# Editing a minibinder against a DUF4253 domain-containing protein

Target sequence: MEWTAAIADLDAAGFPMLCALTPYGDAVFNQRQMPLLLAELDRLPAACGGEWVAQARELCQVVERGSHLYLWFLGD

Starting binder: SNVIVVEDEKEGPGNPLSKYESSSMIDKMSPEQLRSLARVALRKFGMSHDEVIKGLEEMEKKATSPEVKKAIREAIKEVKAAQ

Predicted structure:
Amino acid sequence: MEWTAAIADLDAAGFPMLCALTPYGDAVFNQRQMPLLLAELDRLPAACGGEWVAQARELCQVVERGSHLYLWFLGD
Amino acid sequence: SNVIVVEDEKEGPGNPLSKYESSSMIDKMSPEQLRSLARVALRKFGMSHDEVIKGLEEMEKKATSPEVKKAIREAIKEVKAAQ
């Protein structure tokens, strides 16, 4: 819920990974995508932010530091 | 509700609860997010109820917020009740 409402009006050209998230599906990202996803999170307007952004950034760093790790956004 | 988790490809079944390593991360979680994490661990990651309870207990030890510790204990009760 938090990310789907927050990103509903984002331009897909600027936020291709975040705009792929859906409220009813799952999205998965691998370790190589972490720098790009972190950059998208850093570009989010303040109005789109929230605790989910901080959580996402920390978990991106866990995936980036590890090996064979994937980051999932699980919807309802 | 929505939840963000880390999957370990080499650990099968994975343990997404073990990736919540810091108090700052855990102390920001709502009761609903904790319940969703437990549900996902059971349904999508194939953890047993006992494994989920153990994972939540480890998260409670790491948490520093009394409110979040209470929410984790409530999530543990719900997992036990669902056994």

All structures and binding changes here are computed predictions, not observations.

## Design 1: V6->M

Suppose the starting binder, our first incumbent, receives V6->M. What happens to binding?

Result: Predicted binding decreases. V6, on the binder's first strand, nestles against target L59, V63 and L69. The variant cannot be placed reliably, and methionine may be too long for this hydrophobic patch.

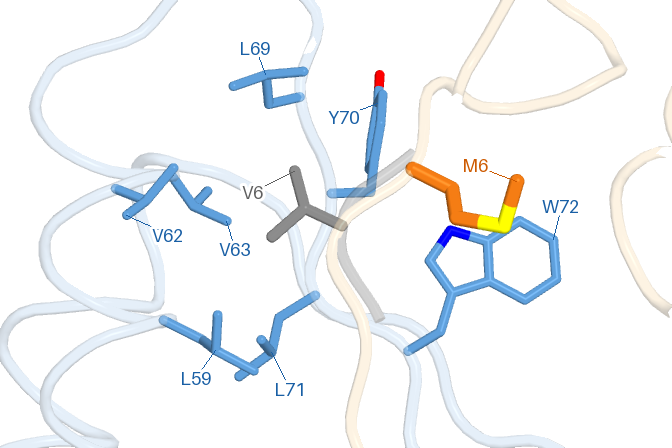
V6->M near target L59, V63 and L69, with the old side chain gray, the new one orange and target residues blue. In every panel, a dashed line is a polar contact in that particular model; the description keeps to bonds found in a majority of the models.

## Design 2: V5->W

Does V5->W bind more tightly or more loosely than the incumbent?

Result: More loosely, by prediction. Binder V5 pairs backbones with target W72 and rests against W72 and L74. No dependable complex emerges, perhaps because a bulky indole crowds the paired strands.

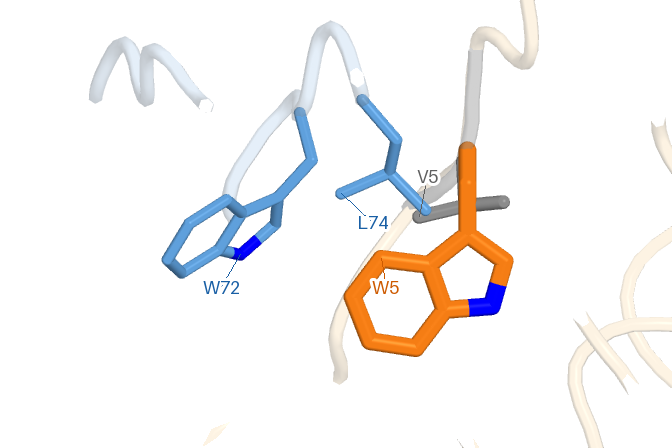
V5->W beside target W72 and L74.

## Design 3: Y20->F

Does Y20->F make this a weaker binder?

Result: Yes, it is predicted to be weaker. Binder loop residue Y20 only grazes target L59, and the variant's placement is uncertain. The contacts do not explain why losing the hydroxyl matters.

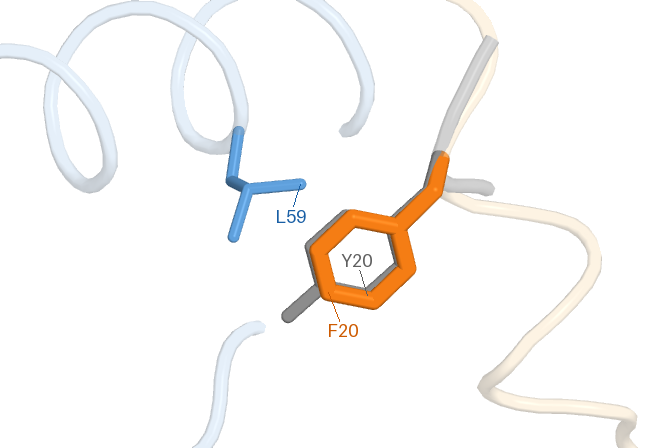
Y20->F, overlaid on the earlier pose, near target L59.

## Design 4: N2->H/V3->F

Would N2->H/V3->F bind any differently from the incumbent?

Result: Yes, more weakly in the model. On the binder strand, N2 touches target W3, while V3 lies against target L74 and pairs with its backbone. No trustworthy pose results; either new ring could be hard to accommodate.

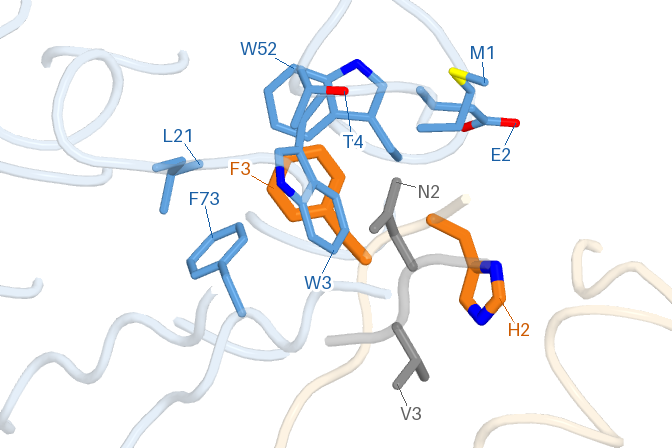
N2->H/V3->F, overlaid on the earlier pose, near target W3, T4 and F73.

## Design 5: I4->V

Suppose I4->V is introduced. What happens to binding?

Result: Computed binding decreases. Binder I4 reaches from the strand into a pocket of target W3, A56, L59, L71 and F73. The variant's pose is unresolved, but valine, one carbon smaller, probably underfills that space.

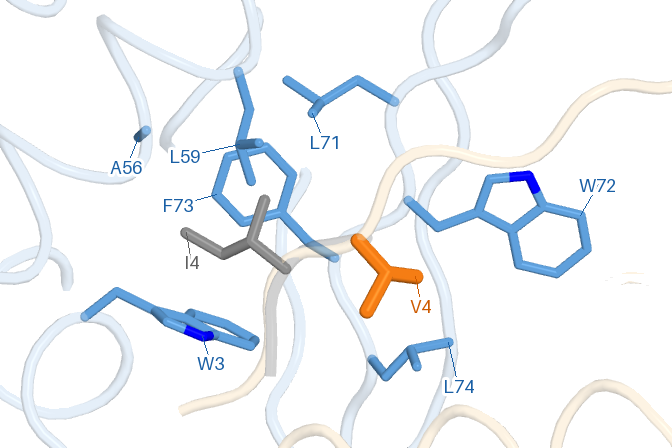
I4->V among target W3, A56, L59, L71 and F73.

## Design 6: S1->G/I4->P

Is binding tighter or looser with S1->G/I4->P?

Result: Looser, the model predicts, with no settled pose. Binder S1 makes a backbone hydrogen bond to target D76, and I4 fills the hydrophobic pocket. Proline suits strands poorly and is the likelier cause, though neither edit is tested alone.

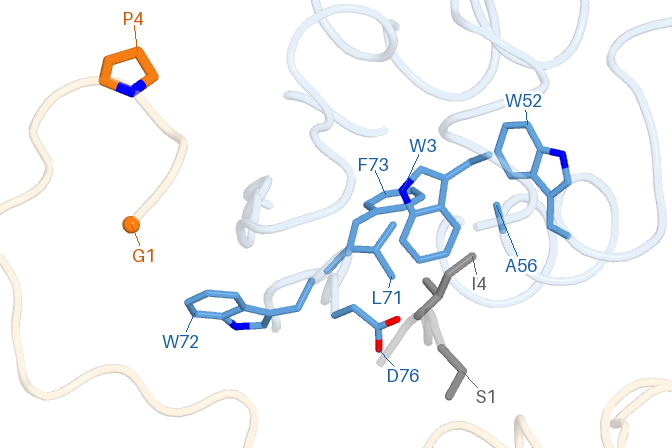
S1->G/I4->P, overlaid on the earlier pose, near target W3, F73 and D76.

## Design 7: V5->N/E7->V

Does V5->N/E7->V weaken binding?

Result: Yes, weaker binding is expected. Binder E7 pairs backbones with target Y70 and hydrogen-bonds to target W72, which V5 also contacts. The variant docks uncertainly. Either a polar residue at 5 or the lost carboxylate at 7 might contribute.

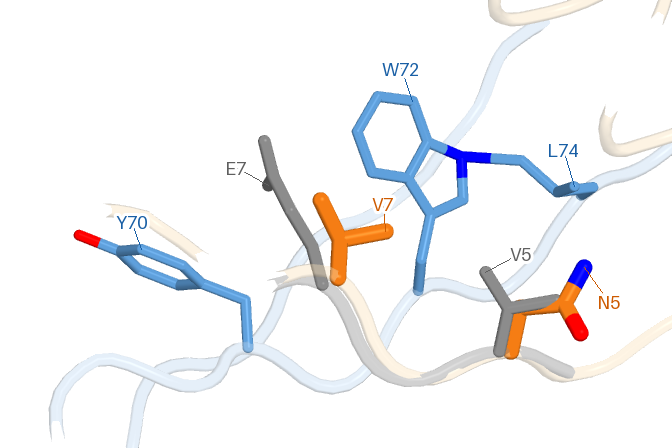
V5->N/E7->V along target Y70, W72 and L74.

## Design 8: D8->E/M25->W

Would D8->E/M25->W alter binding?

Result: Yes, modelled binding weakens. Binder D8 ends the strand against target L69, while M25, in the first helix, leans on target E58 and L59. Both replacements are larger, so crowding is plausible, but there is no reliable structure to confirm it.

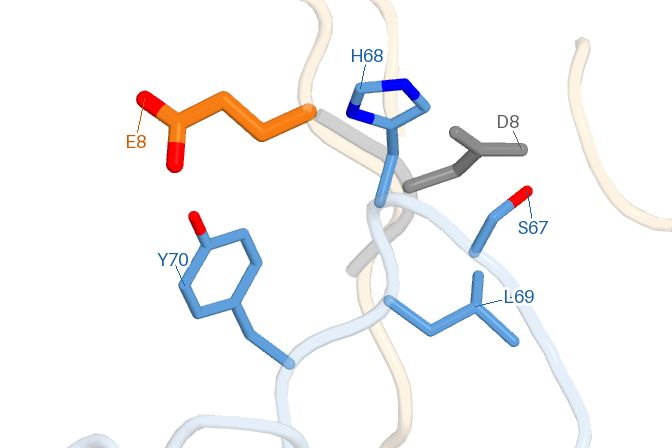
D8->E near target H68, L69 and Y70.

## Design 9: K44->L

Suppose the edit is K44->L. What happens to binding?

Result: Predicted binding falls. From the binder's second helix, K44 forms a salt bridge with target D26 and lies against target L74. The new arrangement is unclear, but leucine cannot supply the charge, which likely explains the loss.

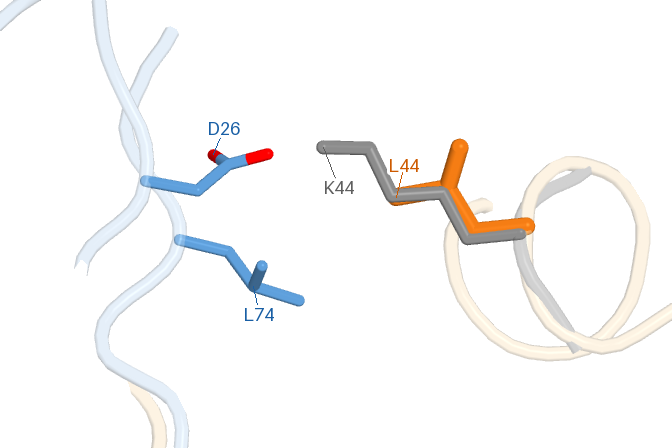
K44->L, overlaid on the earlier pose, beside target D26 and L74.

## Design 10: I4->L

Does I4->L bind more tightly or more loosely?

Result: Neither; it is predicted to bind about as well, and the incumbent stays. Leucine keeps target W3, A56, L59 and F73, trading L71 for Q55, while binder V5 loses its packing against target W72. The pocket apparently accepts a different shape of the same size.

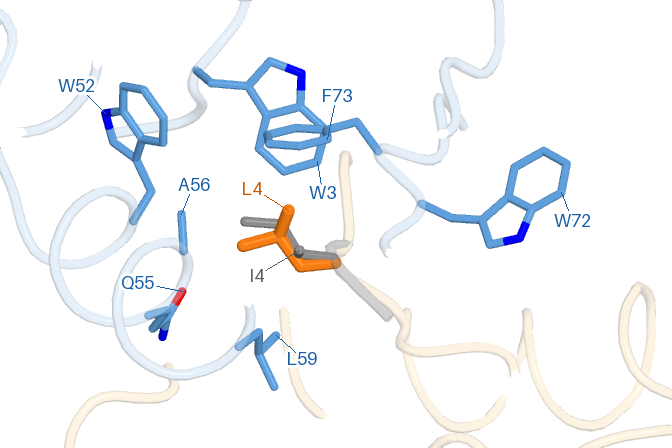
I4->L among target W3, Q55, A56, L59 and F73.

## Design 11: K28->N

Does K28->N make the binder weaker?

Result: Not weaker, just about equivalent in the prediction, though the variant's pose is doubtful. K28, in the binder's first helix, only brushes target E51, A54, Q55 and E58, so it may have little to lose. The edit is not kept here.

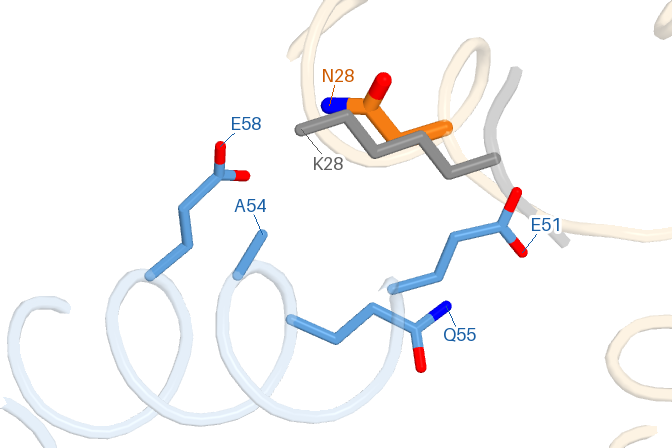
K28->N near target E51, A54, Q55 and E58.

## Design 12: Y20->L/M25->Q

Would Y20->L/M25->Q bind any differently?

Result: Yes, more weakly by computation, and without a convincing pose. Binder Y20 skims target L59, and M25 covers target E58 and L59. Polar glutamine may suit that leucine poorly, but even the milder Y20->F is unfavorable, so either edit could be responsible.

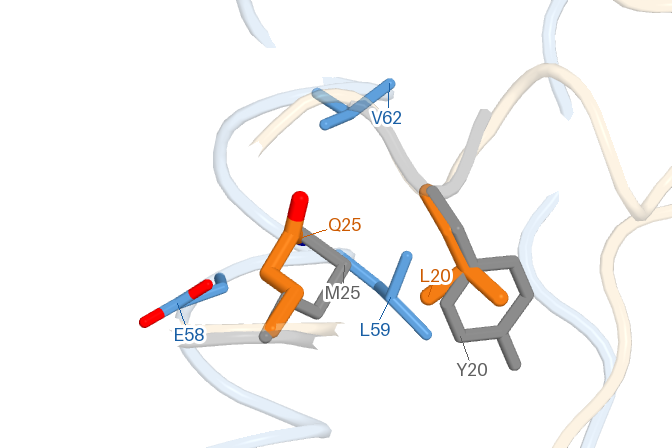
Y20->L/M25->Q, overlaid on the earlier pose, near target E58, L59 and V62.

## Design 13: N2->V/E7->Y

Suppose N2->V/E7->Y is introduced. What happens to binding?

Result: Predicted binding increases, and this becomes the incumbent. Where binder N2 touches only target W3, V2 also reaches T4, P23 and F73. Binder Y7 gives up the hydrogen bond to target W72 but keeps the backbone pairing and lies against both Y70 and W72.

Target D76 gains a hydrogen bond from binder S36 and a salt bridge from R43, and its bond with S1 now joins the two backbones. Broader nonpolar contact plausibly helps, though the credit cannot be divided between the edits.

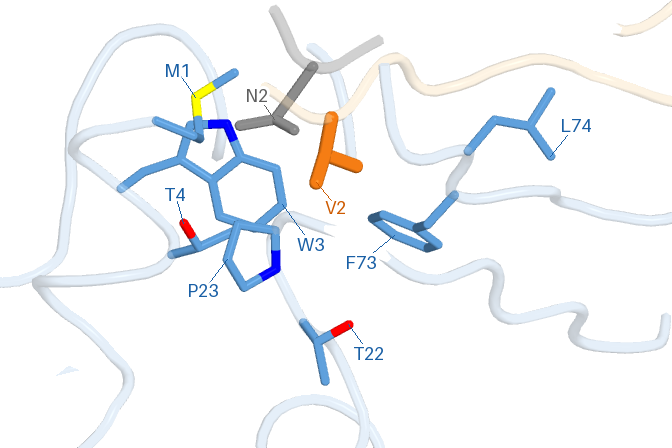
N2->V among target W3, T4, P23 and F73.

## Design 14: V52->T

Is binding tighter or looser with V52->T?

Result: Neither; predicted binding is about the same, so the edit is dropped. In the binder's third helix, neither valine nor the similarly shaped threonine makes lasting contact with the target.

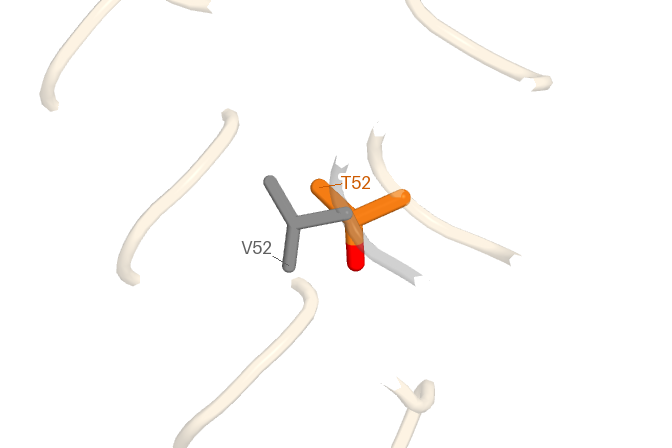
V52->T, with no target residue close enough to draw.

## Design 15: M29->Y

Does M29->Y weaken binding?

Result: Not weaker; it is predicted to be much stronger, and becomes the incumbent. Binder loop residue M29 scarcely reaches target Q55, whereas tyrosine hydrogen-bonds to it.

Elsewhere, binder Y20 settles against target V62 and L69, and S22 bonds to target E58. Binder S24 and K28 lose their polar links to E58, and V5 its packing against target L74. The gain may reflect this wider adjustment as much as the new bond.

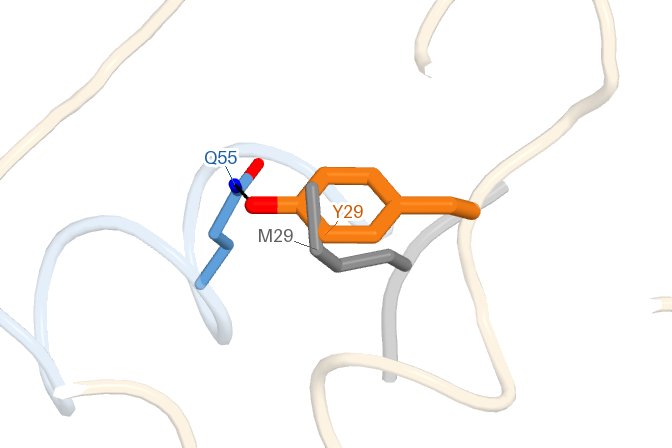
M29->Y beside target Q55.

## Design 16: K28->Y/R39->K

Would K28->Y/R39->K bind differently from the incumbent?

Result: Yes, far more weakly in the model, with no credible pose. Binder K28 hardly meets target E51, while R39, in the second helix, forms a salt bridge with target D76. Lysine's shorter reach or tyrosine's bulk could be the cause.

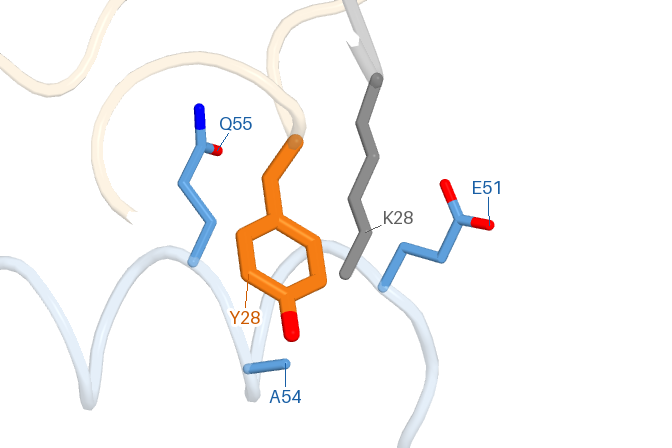
K28->Y near target E51, A54 and Q55.

## Design 17: Y7->E/Y29->M

Suppose Y7->E/Y29->M is introduced. What happens to binding?

Result: Predicted binding drops sharply, and the pose becomes uncertain. Reverting both binder tyrosines removes the ring against target W72 and the hydrogen-bonding partner of target Q55. This fits the earlier gain from Y29 but does not isolate Y7's share.

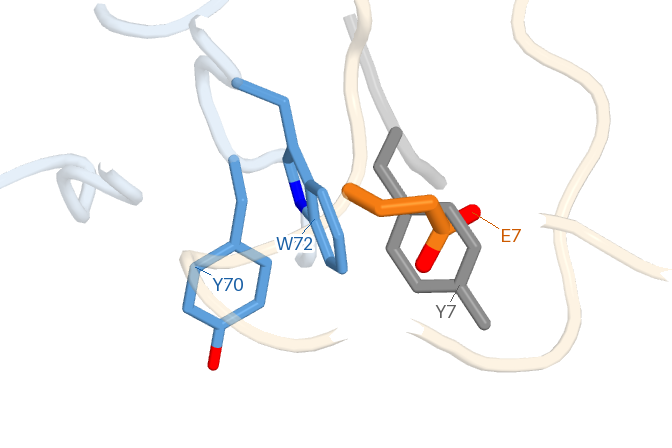
Y7->E, overlaid on the earlier pose, beside target Y70 and W72.

## Design 18: E32->D

Does E32->D bind more tightly or more loosely?

Result: Neither; computed binding is about equal, and the incumbent stays. E32, in the binder's second helix, holds a negative charge near target D76. The shorter aspartate makes no persistent contact, so any repulsion it relieves seems minor.

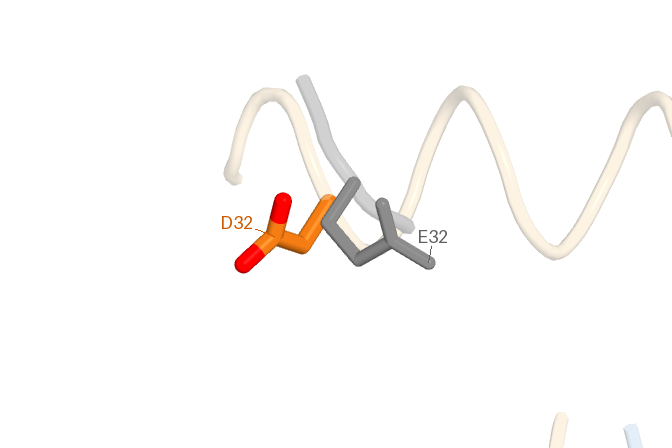
E32->D, with no target residue near enough to show.

## Design 19: K28->N

Does K28->N weaken the present incumbent?

Result: Not weaker; stronger, the model predicts, and the edit is kept. Binder N28 rests against target E51, which lysine only brushes. Binder S22 adds a backbone hydrogen bond to target E58, and Q33 replaces Y29 in bonding to target Q55. The same edit is neutral in design 11, so its benefit seems to depend on the intervening edits.

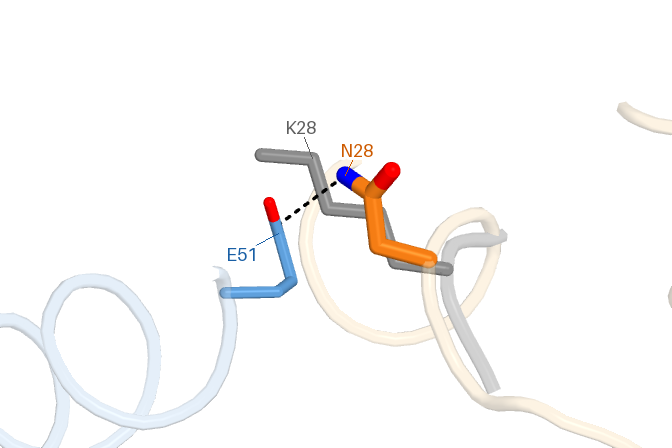
K28->N beside target E51.

## What the target wants from a binder

The best design carries N2->V/E7->Y/K28->N/M29->Y. It has a confidently modelled interface and is predicted to bind much better than the start.

Final binder: SVVIVVYDEKEGPGNPLSKYESSSMIDNYSPEQLRSLARVALRKFGMSHDEVIKGLEEMEKKATSPEVKKAIREAIKEVKAAQ

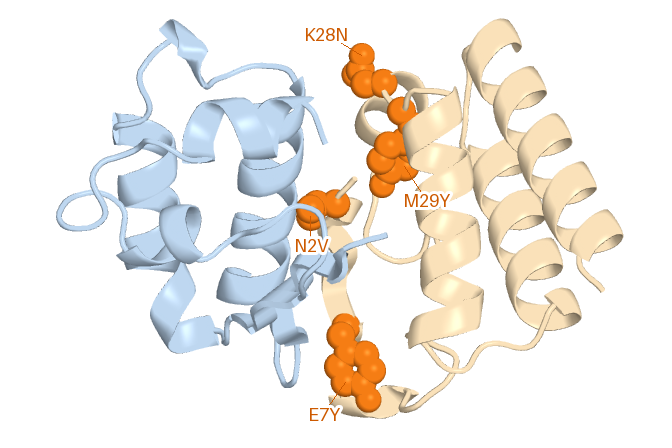
The final complex, with the target pale blue, the binder pale orange and side chains that differ from the start as orange spheres.

The predictions favor a binder strand whose positions 3, 5 and 7 pair backbones with target L74, W72 and Y70. They favor isoleucine or leucine at binder position 4, for the pocket around target W3, L59 and F73, and compact valines at 5 and 6. Binder V2 and Y7 extend the nonpolar contact, though they are supported only as a pair.

Along the target helix bearing E51, Q55 and V62, the model prefers binder Y20 and Y29, with the small, polar N28 in this setting. Y29's advantage probably goes beyond its hydrogen bond, which the final design lacks. Binder M25 covers target L59, but is never varied alone. Positive side chains meet the target's aspartates: binder K44 for D26, and R39 and R43 for D76.

The predictions argue against shrinking binder position 4, enlarging 5 or 6, and removing either the Y20 hydroxyl or the K44 charge.